# Fitting an antibody to acylphosphatase

Let us begin with a tryptophan, the only one in acylphosphatase from Chlorobaculum tepidum. It lies on a strand of this small enzyme, which is our target, and our binder is an antibody Fv.

Here is the target: MTEKRVHIIVSGLVQGVGFRMFVLREASARSLSGWTRNLPDGTVEVEAQGDSGRVDELIRQIRIGPSRSSVTSIKVKEIEVDTSCREFRILT

And here is the starting design: VH: QVQLVQSGAEVKKPGASVKVSCKASGYTDYYDDTHWVRQAPGQGLEWMGRIDLESNIKKYAPRLQDRVTMTRDTSTSTVYMELSSLRSEDTAVYYCARGYYHSGMQYWGQGTTVTVSS VL: DVVMTQSPLSLPVTLGQPASISCKSSQSLVYPFGSNLLHWFQQRPGQSPRRLIYKAANRASGVPDRFSGSGSGTDFTLKISRVEAEDVGVYYCMQNLQAPYTFGQGTRLEIK

Co-folded model of the target and the binder:
């Protein structure tokens, strides 16, 4: 089992459309830890950690987004794991 | 393995400028910021600034921001730091370093000695 | 600017004995979910710095398990459980919560 952590920036019509709740549900369903938040530039930022295959599944769901969203691009980077992170939460 | 290779040592007169290069080779995380950190002889480490190679967004230490310029060449995976109006207190080893900006500097270059003397 | 204060500045240690280095910040370094943006570096004589610990307690890849970090908020500690000859060098804490990013003064570890 290979664990990894990713940082994701999601661009498009992605704020005010339930995107962060969507990410929370999809990450929690896959037992991933991390967080998501809105950025001032209109993007959504995500860090997610867990099983490598489950992280990849989350990334695929983020590219789709919730029905009210329109994802125009995503930028995904692998980053170092954080052992202090146990849950997935929305940050304000 | 990731390596950061810096340009060679420089000797400069006060008032001149110096431009140090830092080239990444090997596989790297594209989110890594490139930082410049200097160390005067016998002294500790001083952060000078950072540049995001991909976005070209820059942040400079306020004490240096009037004299430092950081640029990049994405085609060669190289970043540059230029320090102008050199003074004797700018004599130091200059390091480039890369890492995810929340996790500190993971990779460090070998250092470039810059000597400012009359 | 966030001031980082290390103690001791000089640390003579007998081989095989533990060592402990304190780092205190002038402001809290807490980031969401209890992560602290405090990192530890080792600089061996004549070498570039090397990261040992990131986010207060995460050991970097390739760093021996005798190194550990702890602390939260403003108070942080680097511990070496059993000092070896290769551990000689200067140890720095660094924060990157706020620019300008700042280092402690360094702690010089020597074998006595």
């Amino acid at each position: 089992m290979t664990e990894k952590r990713v940082h994701i920036i999601v661009s498009g019509l992605v704020q005010g459309v339930g995107f962060r709740m969507f990410v929370l549900r999809e990450a929690s369903a896959r037992s991933l830890s991390g967080w998501t938040r809105n950025l001032p530039d209109g993007t959504v930022e995500v860090e997610a950690q867990g099983d490598s295959g489950r992280v990849d599944e989350l990334i695929r769901q983020i590219r789709i987004g919730p029905s009210r969203s329109s994802v125009t691009s995503i930028k995904v980077k692998e980053i170092e794991v954080d052992t202090s992170c146990r849950e997935f939460r929305i940050l304000t | 393995q990731v390596q950061l290779v810096q340009s060679g040592a420089e000797v400069k007169k006060p008032g001149a400028s110096v431009k140090v290069s830092c080239k990444a080779s090997g596989y790297t995380d594209y989110y890594d910021d490139t930082h410049w950190v200097r160390q005067a002889p016998g002294q500790g480490l001083e952060w000078m600034g950072r540049i995001d190679l991909e976005s070209n967004i820059k942040k400079y230490a306020p004490r240096l921001q009037d004299r430092v310029t950081m640029t990049r060449d994405t085609s060669t995976s190289t970043v540059y730091m230029e320090l102008s109006s050199l003074r004797s207190e700018d004599t130091a080893v200059y390091y480039c370093a890369r890492g995810y900006y929340h996790s500190g500097m993971q990779y460090w270059g070998q250092g470039t000695t810059v000597t400012v003397s009359s | 600017d966030v001031v980082m204060t290390q103690s001791p500045l000089s640390l003579p240690v007998t081989l095989g004995q533990p060592a402990s280095i304190s780092c205190k910040s002038s402001q809290s370094l807490v980031y969401p979910f209890g992560s602290n943006l405090l990192h530890w570096f080792q600089q061996r004589p004549g070498q570039s710095p090397r990261r040992l610990i990131y986010k207060a307690a995460n050991r970097a890849s390739g760093v021996p398990d005798r190194f550990s970090g702890s602390g939260s908020g403003t108070d942080f500690t680097l511990k070496i459980s059993r000092v070896e000859a290769e551990d000689v060098g200067v140890y720095y804490c660094m924060q990157n919560l706020q620019a300008p990013y700042t280092f402690g003064q360094g702690t010089r570890l020597e074998i006595k």

Nothing here is measured in a lab: the structures are predicted, and each effect is called from the computed interface.

HC and LC mark the binder's heavy and light chains, and residues with neither label are the target's. Numbering runs sequentially along each chain, without an antibody scheme. Each candidate is built on the best design so far, the incumbent. We start with one that the model cannot place on the target with confidence.

## HC S103->R and LC F33->T

The predicted affinity of the variant with HC S103->R and LC F33->T comes out behind the incumbent's. CDR-H3 gains a positive charge and CDR-L1 loses a ring. Neither design docks convincingly, so contacts offer no explanation, and we keep the start.

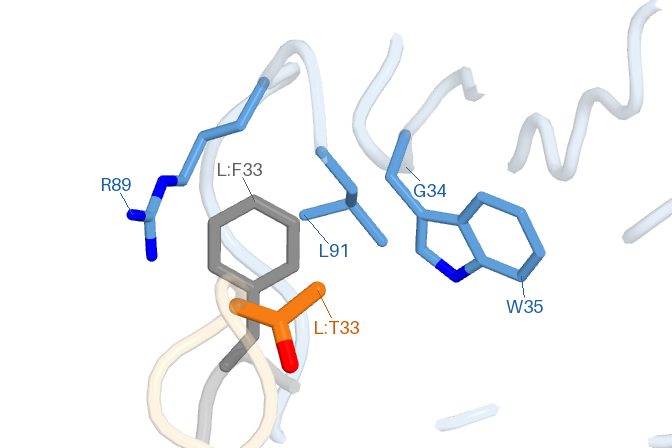
LC F33->T near target W35, R89 and L91, with the old side chain gray, the new one orange and the target's residues blue. Throughout, dashed lines are the polar contacts of just the one model drawn; the discussion ignores those that don't recur across predictions.

## HC Y30->E, LC Y31->Q and LC S35->T

Put HC Y30->E, LC Y31->Q and LC S35->T on the binder, and computed affinity decreases. The first CDR of each chain trades a tyrosine for a flexible polar side chain, and CDR-L1 gains a methyl group. Placement remains too uncertain to say why, and the start stays.

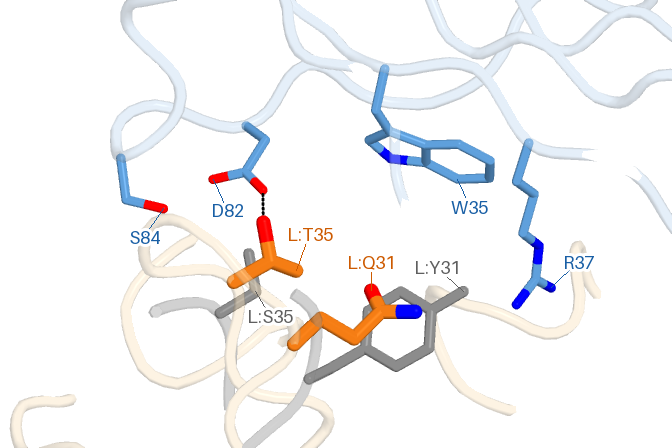
LC S35->T and LC Y31->Q with target W35, R37, D82 and S84.

## HC Y100->F and HC Y101->R

The predicted effect of HC Y100->F and HC Y101->R on binding is an improvement. With these CDR-H3 replacements, we have a pose to read. HC F100, lacking tyrosine's hydroxyl, rests against target H7, K77 and I79. HC R101 forms a salt bridge with E45, although it sits near the similarly charged R37.

A nonpolar ring plausibly suits the isoleucine and the lysine's hydrocarbon stem, while arginine answers the acid. We cannot divide the credit, and both go forward.

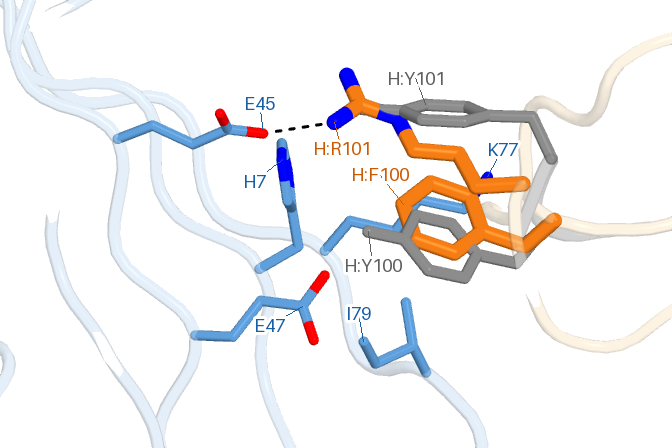
HC Y100->F and HC Y101->R with target H7, E45, K77 and I79.

## HC E54->I, HC F100->Y and HC R101->I

For HC E54->I, HC F100->Y and HC R101->I, the direction of modelled binding is steeply downward. In the incumbent, HC E54 in CDR-H2 pairs with target K75, and HC R101 with E45. Isoleucine can make neither salt bridge, and the ring beside I79 regains its hydroxyl. Any of these may be why the pose becomes unreliable; we keep none.

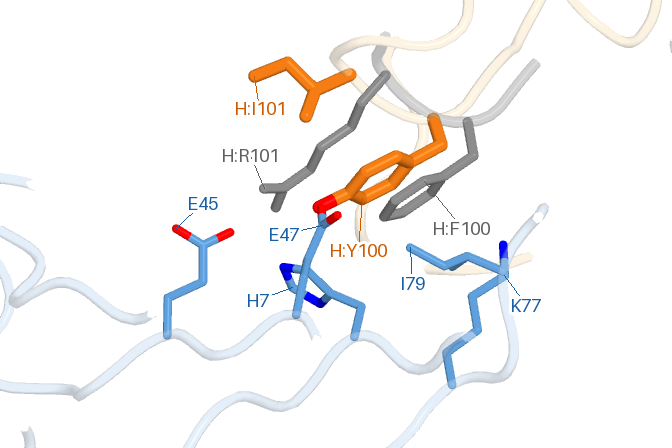
HC F100->Y and HC R101->I with target H7, E45, K77 and I79.

## HC Y30->D and LC P32->L

Per the model, binding after HC Y30->D and LC P32->L stays about level. In CDR-H1, the aspartate gives up the tyrosine's contact with target K77 and E78; in CDR-L1, the leucine newly reaches L91. Elsewhere, HC Y31 gains hydrogen bonds to the backbone of V76 and K77, while LC F33 leaves L91. Gains and losses may cancel, and the incumbent stands.

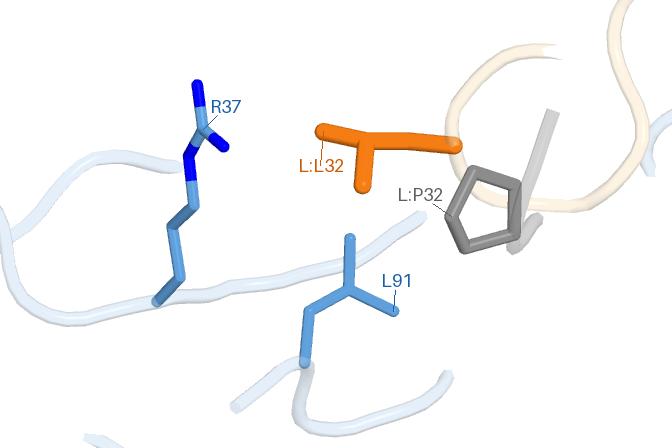
LC P32->L with target R37 and L91.

## HC Q106->A

The HC Q106->A change seems to hurt predicted binding. This CDR-H3 glutamine only grazes target E80, and alanine makes no lasting contact. HC D32 also loses its salt bridge to K77 and some light-chain packing goes, although HC Y30 gains contacts. A long polar side chain here may help position its surroundings, and the glutamine stays.

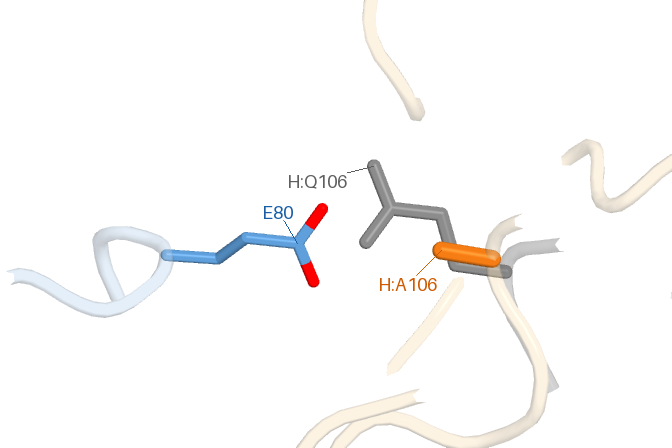
HC Q106->A with target E80.

## HC Y27->D and LC Y54->S

With HC Y27->D and LC Y54->S, expected affinity comes out far behind the incumbent's. LC Y54, a framework residue, lies against target E80 and hydrogen-bonds to the backbone of V81; serine is probably too short for that. HC Y27 has no regular target partner, but might support CDR-H1. The candidate has no dependable pose and is dropped.

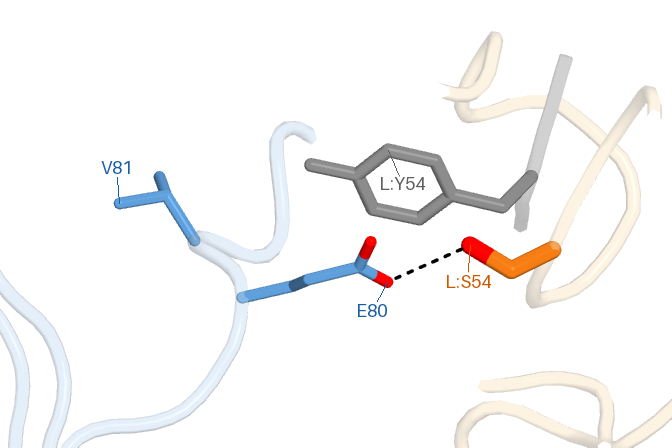
LC Y54->S with target E80 and V81.

## HC Y30->D, HC Y31->W and LC F33->S

Put HC Y30->D, HC Y31->W and LC F33->S on the binder, and predicted affinity increases greatly. Where HC Y31 in CDR-H1 merely brushes target K77, tryptophan spreads across H7, K75, V76 and K77. The other replacements shed contacts: HC D30 leaves K77 and E78, and LC S33 keeps the target's tryptophan, W35, but loses L91.

The broad indole covering those strands is the likeliest explanation, though it is never tested alone. All three enter the incumbent.

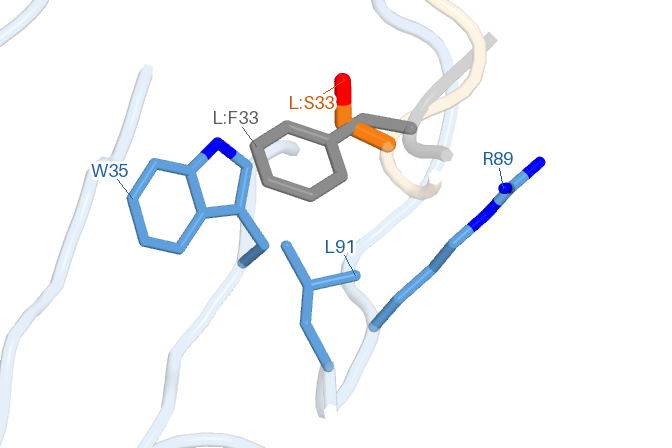
LC F33->S with target W35, R89 and L91.

## HC H102->T

The computed effect of HC H102->T on binding is a reduction. Neither side chain at this CDR-H3 position holds on to the target. Elsewhere, HC D30 gains a salt bridge to K75, and LC S33 exchanges W35 for a backbone hydrogen bond with R89. These shifts do not clearly explain the loss. We keep histidine.

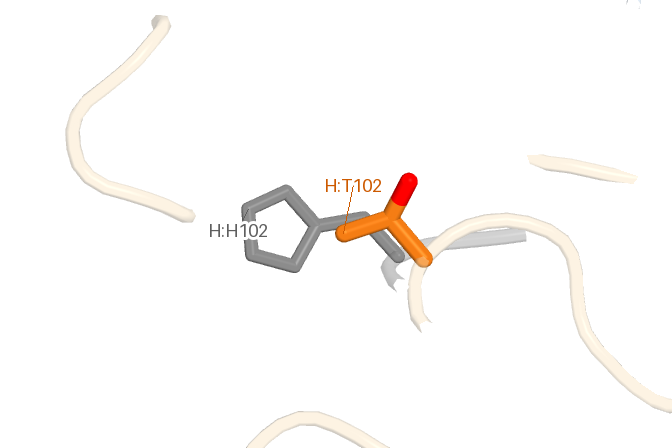
HC H102->T, with no target residue near enough to draw.

## HC G104->P

For HC G104->P, the direction of predicted binding is slightly upward. Neither residue makes a persistent target contact, so any explanation is indirect. Glycine leaves a backbone flexible and proline restricts it, which may steady CDR-H3 in a useful shape. The proline goes forward.

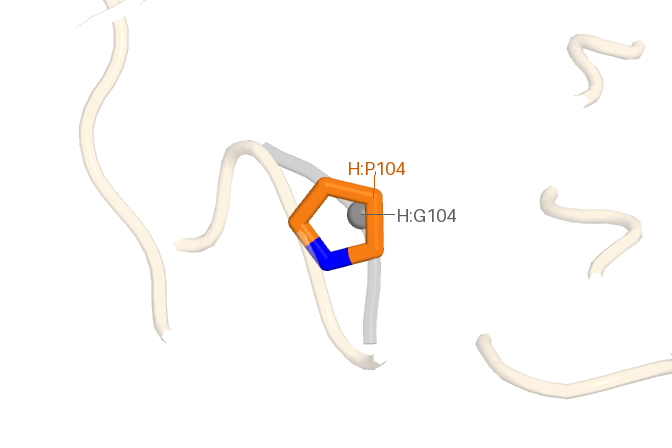
HC G104->P, with no target residue within drawing range.

## HC W31->E, HC Q106->R and LC S33->H

Per the model, binding after HC W31->E, HC Q106->R and LC S33->H moves sharply downward. Yet some new contacts look attractive. HC R106 forms a salt bridge with target E80, and LC H33 meets L91 in place of a backbone hydrogen bond with R89.

HC E31 hydrogen-bonds to H7 and still touches K75 and K77, but loses V76 and forms no salt bridge with either lysine. Losing the indole's surface probably outweighs the gains. The incumbent remains.

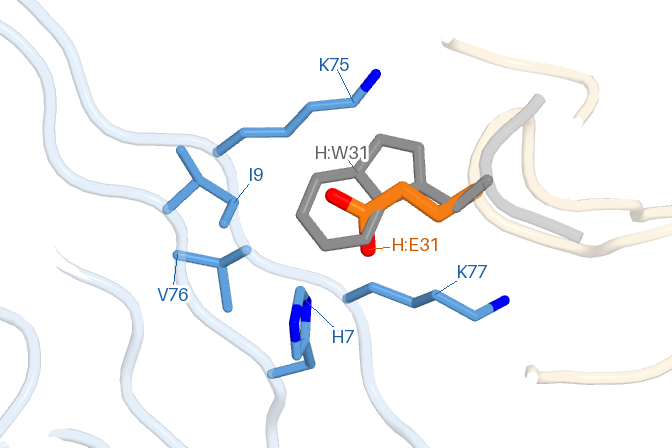
HC W31->E with target H7, I9, K75, V76 and K77.

## HC S103->Q

The HC S103->Q change seems to do almost nothing to predicted binding. Serine in CDR-H3 hardly reaches target E80, whereas glutamine lies along I79 and E80 and hydrogen-bonds to the latter's backbone and side chain. But salt bridges from HC D29 to K77 and LC K55 to D82 disappear, perhaps offsetting that. We leave the incumbent as it is.

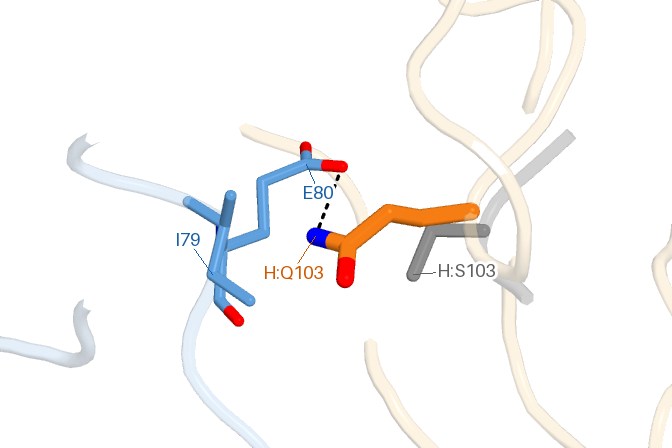
HC S103->Q with target I79 and E80.

## HC W31->Y, LC P32->Y and LC Y54->A

The modelled affinity with HC W31->Y, LC P32->Y and LC Y54->A comes out far behind the incumbent's. This candidate shrinks the ring covering the target's strands, removes the ring against E80, and replaces a proline whose backbone bonds with R89. Disturbing several footholds together may be why no trustworthy pose remains. Nothing carries forward.

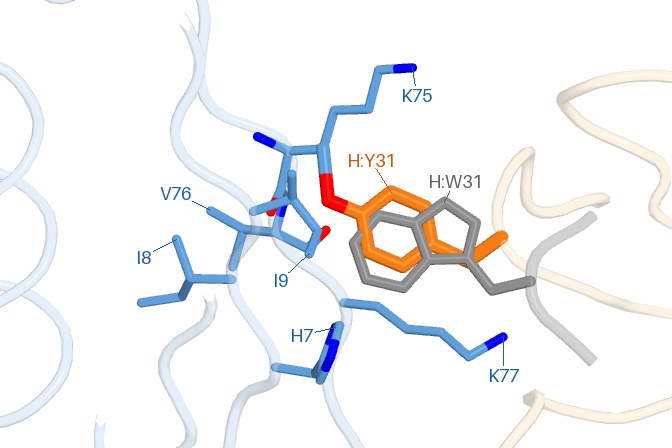
HC W31->Y with target H7, I9, K75, V76 and K77.

## LC Y54->N, LC K55->R and LC N58->M

Put LC Y54->N, LC K55->R and LC N58->M in and beside CDR-L2, and computed affinity decreases steeply. LC N54 hydrogen-bonds to target E80, but loses tyrosine's packing and its bond to V81. LC R55 keeps the D82 salt bridge and adds bonds to the target backbone. LC M58 lies along V81, D82 and T83, surrendering asparagine's hydrogen bonds to T83.

The new contacts apparently cannot make up for the ring and those polar bonds. We keep the incumbent.

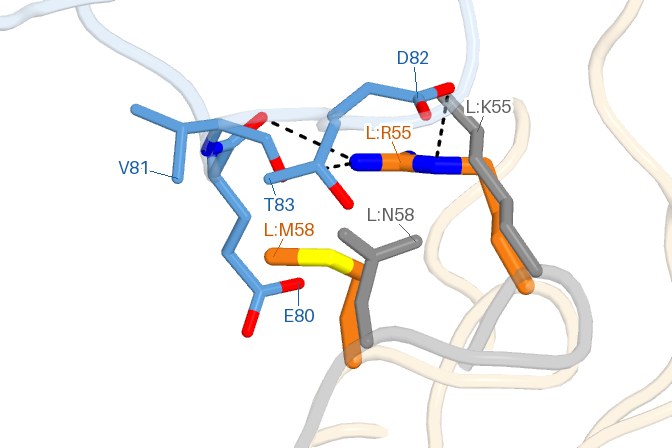
LC N58->M and LC K55->R with target E80, V81, D82 and T83.

## HC S103->Q and HC Q106->R

The predicted effect of HC S103->Q with HC Q106->R is an improvement in binding. Both old side chains only skim target E80. Now HC Q103 rests on I79 and E80 and bonds to the E80 backbone, while HC R106 lies against that glutamate and forms a salt bridge.

Recall that HC S103->Q alone is neutral on this same incumbent. That points to the arginine, by itself or in cooperation with the glutamine, and suggests its earlier setback comes from the accompanying replacements. Both go forward.

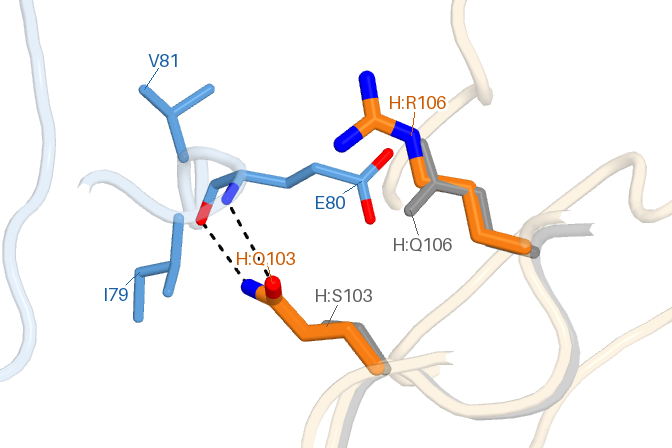
HC S103->Q and HC Q106->R with target I79, E80 and V81.

## HC W31->E, HC E54->D and HC R101->Y

For HC W31->E, HC E54->D and HC R101->Y, the direction of expected binding is strongly downward. HC E31 retains target K75 and K77 but loses H7, I9 and V76. HC Y101 offers E45 a hydrogen bond in place of a salt bridge. Since HC D54 preserves the pairing with K75, the other replacements are likelier causes. The incumbent holds.

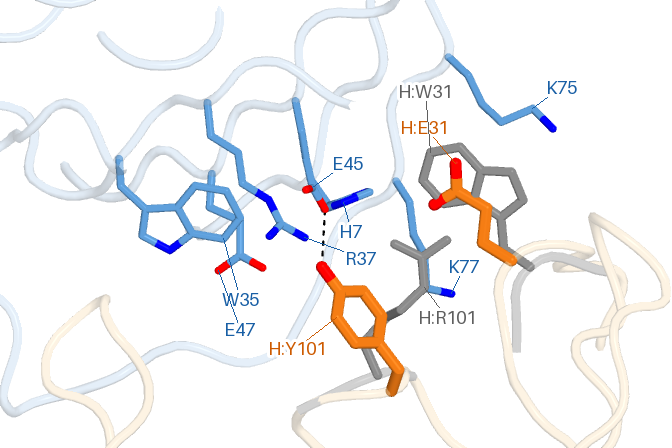
HC W31->E and HC R101->Y with target H7, E45, K75 and K77.

## HC W31->R, HC R101->S and LC A57->V

Per the model, binding after HC W31->R, HC R101->S and LC A57->V moves slightly downward. HC R31 hydrogen-bonds to target H7 and lies against K75 and K77, without reaching I9 or V76. HC S101 loses E45, and LC V57 in CDR-L2, like alanine, only grazes the target.

Why so mild? Arginine's long, flat-ended side chain may partly imitate tryptophan, and LC Y31 gains contact with L91, but the contacts do not settle it. We retain the incumbent.

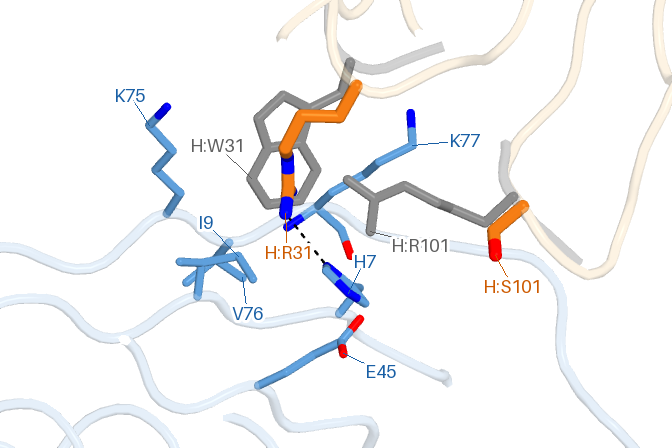
HC W31->R and HC R101->S with target H7, E45, K75 and K77.

## HC W31->D and LC N58->K

Together, HC W31->D and LC N58->K seem to hurt predicted binding badly. Aspartate is presumably too small and polar to cover the tryptophan's patch, and lysine may not reproduce asparagine's bonds to target T83. The model no longer settles on a pose, so we cannot inspect either idea, and both are discarded.

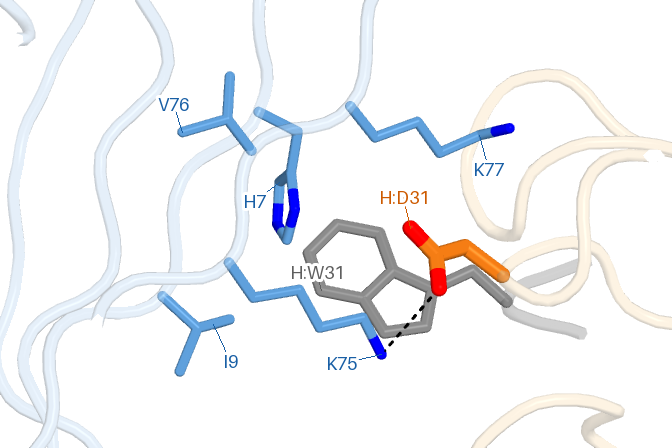
HC W31->D with target H7, I9, K75, V76 and K77.

## HC D29->H, LC K55->N and LC N58->E

The predicted affinity with HC D29->H, LC K55->N and LC N58->E comes out behind the incumbent's. HC H29 in CDR-H1 loses the salt bridge to target K77, and LC N55 the one to D82. LC E58 keeps the hydrogen bonds to T83 but brings negative charge beside D82. Poorer charge matching is a reasonable explanation, and HC W31 also slips off H7 and I9. The incumbent stays.

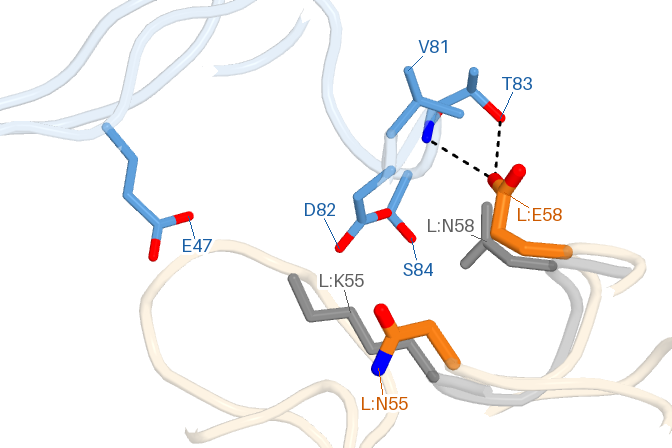
LC N58->E and LC K55->N with target V81, D82, T83 and S84.

## The resulting design and what the target asks for

The overall best is the incumbent that emerges from HC S103->Q and HC Q106->R. It also carries HC Y30->D, HC Y31->W, HC Y100->F, HC Y101->R, HC G104->P and LC F33->S. It is predicted to bind far better than the start, with a confidently modelled interface.

Here is its sequence: VH: QVQLVQSGAEVKKPGASVKVSCKASGYTDDWDDTHWVRQAPGQGLEWMGRIDLESNIKKYAPRLQDRVTMTRDTSTSTVYMELSSLRSEDTAVYYCARGFRHQPMRYWGQGTTVTVSS VL: DVVMTQSPLSLPVTLGQPASISCKSSQSLVYPSGSNLLHWFQQRPGQSPRRLIYKAANRASGVPDRFSGSGSGTDFTLKISRVEAEDVGVYYCMQNLQAPYTFGQGTRLEIK

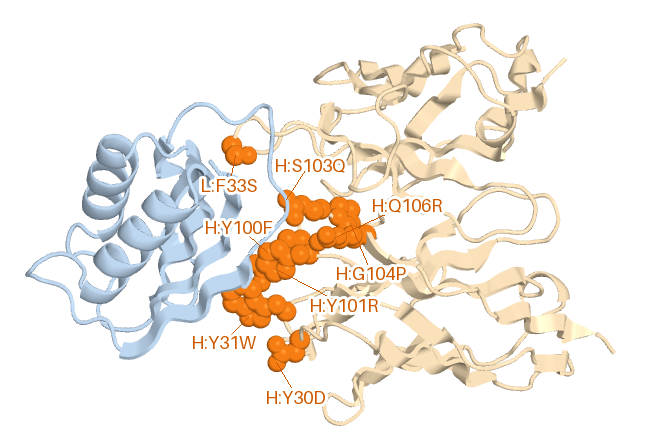
The whole final complex, with the target pale blue, the binder pale orange and side chains that differ from the start as orange spheres.

So what do the predictions favor, remembering that most replacements are judged in groups? First, aromatic cover: tryptophan at HC 31 across target H7, I9 and K75 through K77, with phenylalanine at HC 100 reaching I79.

Second, they favor matched charges around that patch. Acids at HC 29, HC 32 and HC 54 meet target K77 and K75. Arginine at HC 101 meets E45, although one candidate gives that up at little cost. HC R106 and LC R51 pair with E80, and LC K55 with D82.

Third, they favor side chains that fit the target's loop and hydrogen-bond to its backbone: LC Y54 at V81, LC N58 at T83 and, alongside HC R106, HC Q103 at E80. Away from direct contact, they prefer histidine to threonine at HC 102 and, slightly, proline to glycine at HC 104.

They argue against an acid at HC 31 despite the nearby lysines, small side chains at LC 54, alanine at HC 106, and negative charge beside target D82. An added contact looks worthwhile mainly when the aromatic cover and existing polar pairings survive it.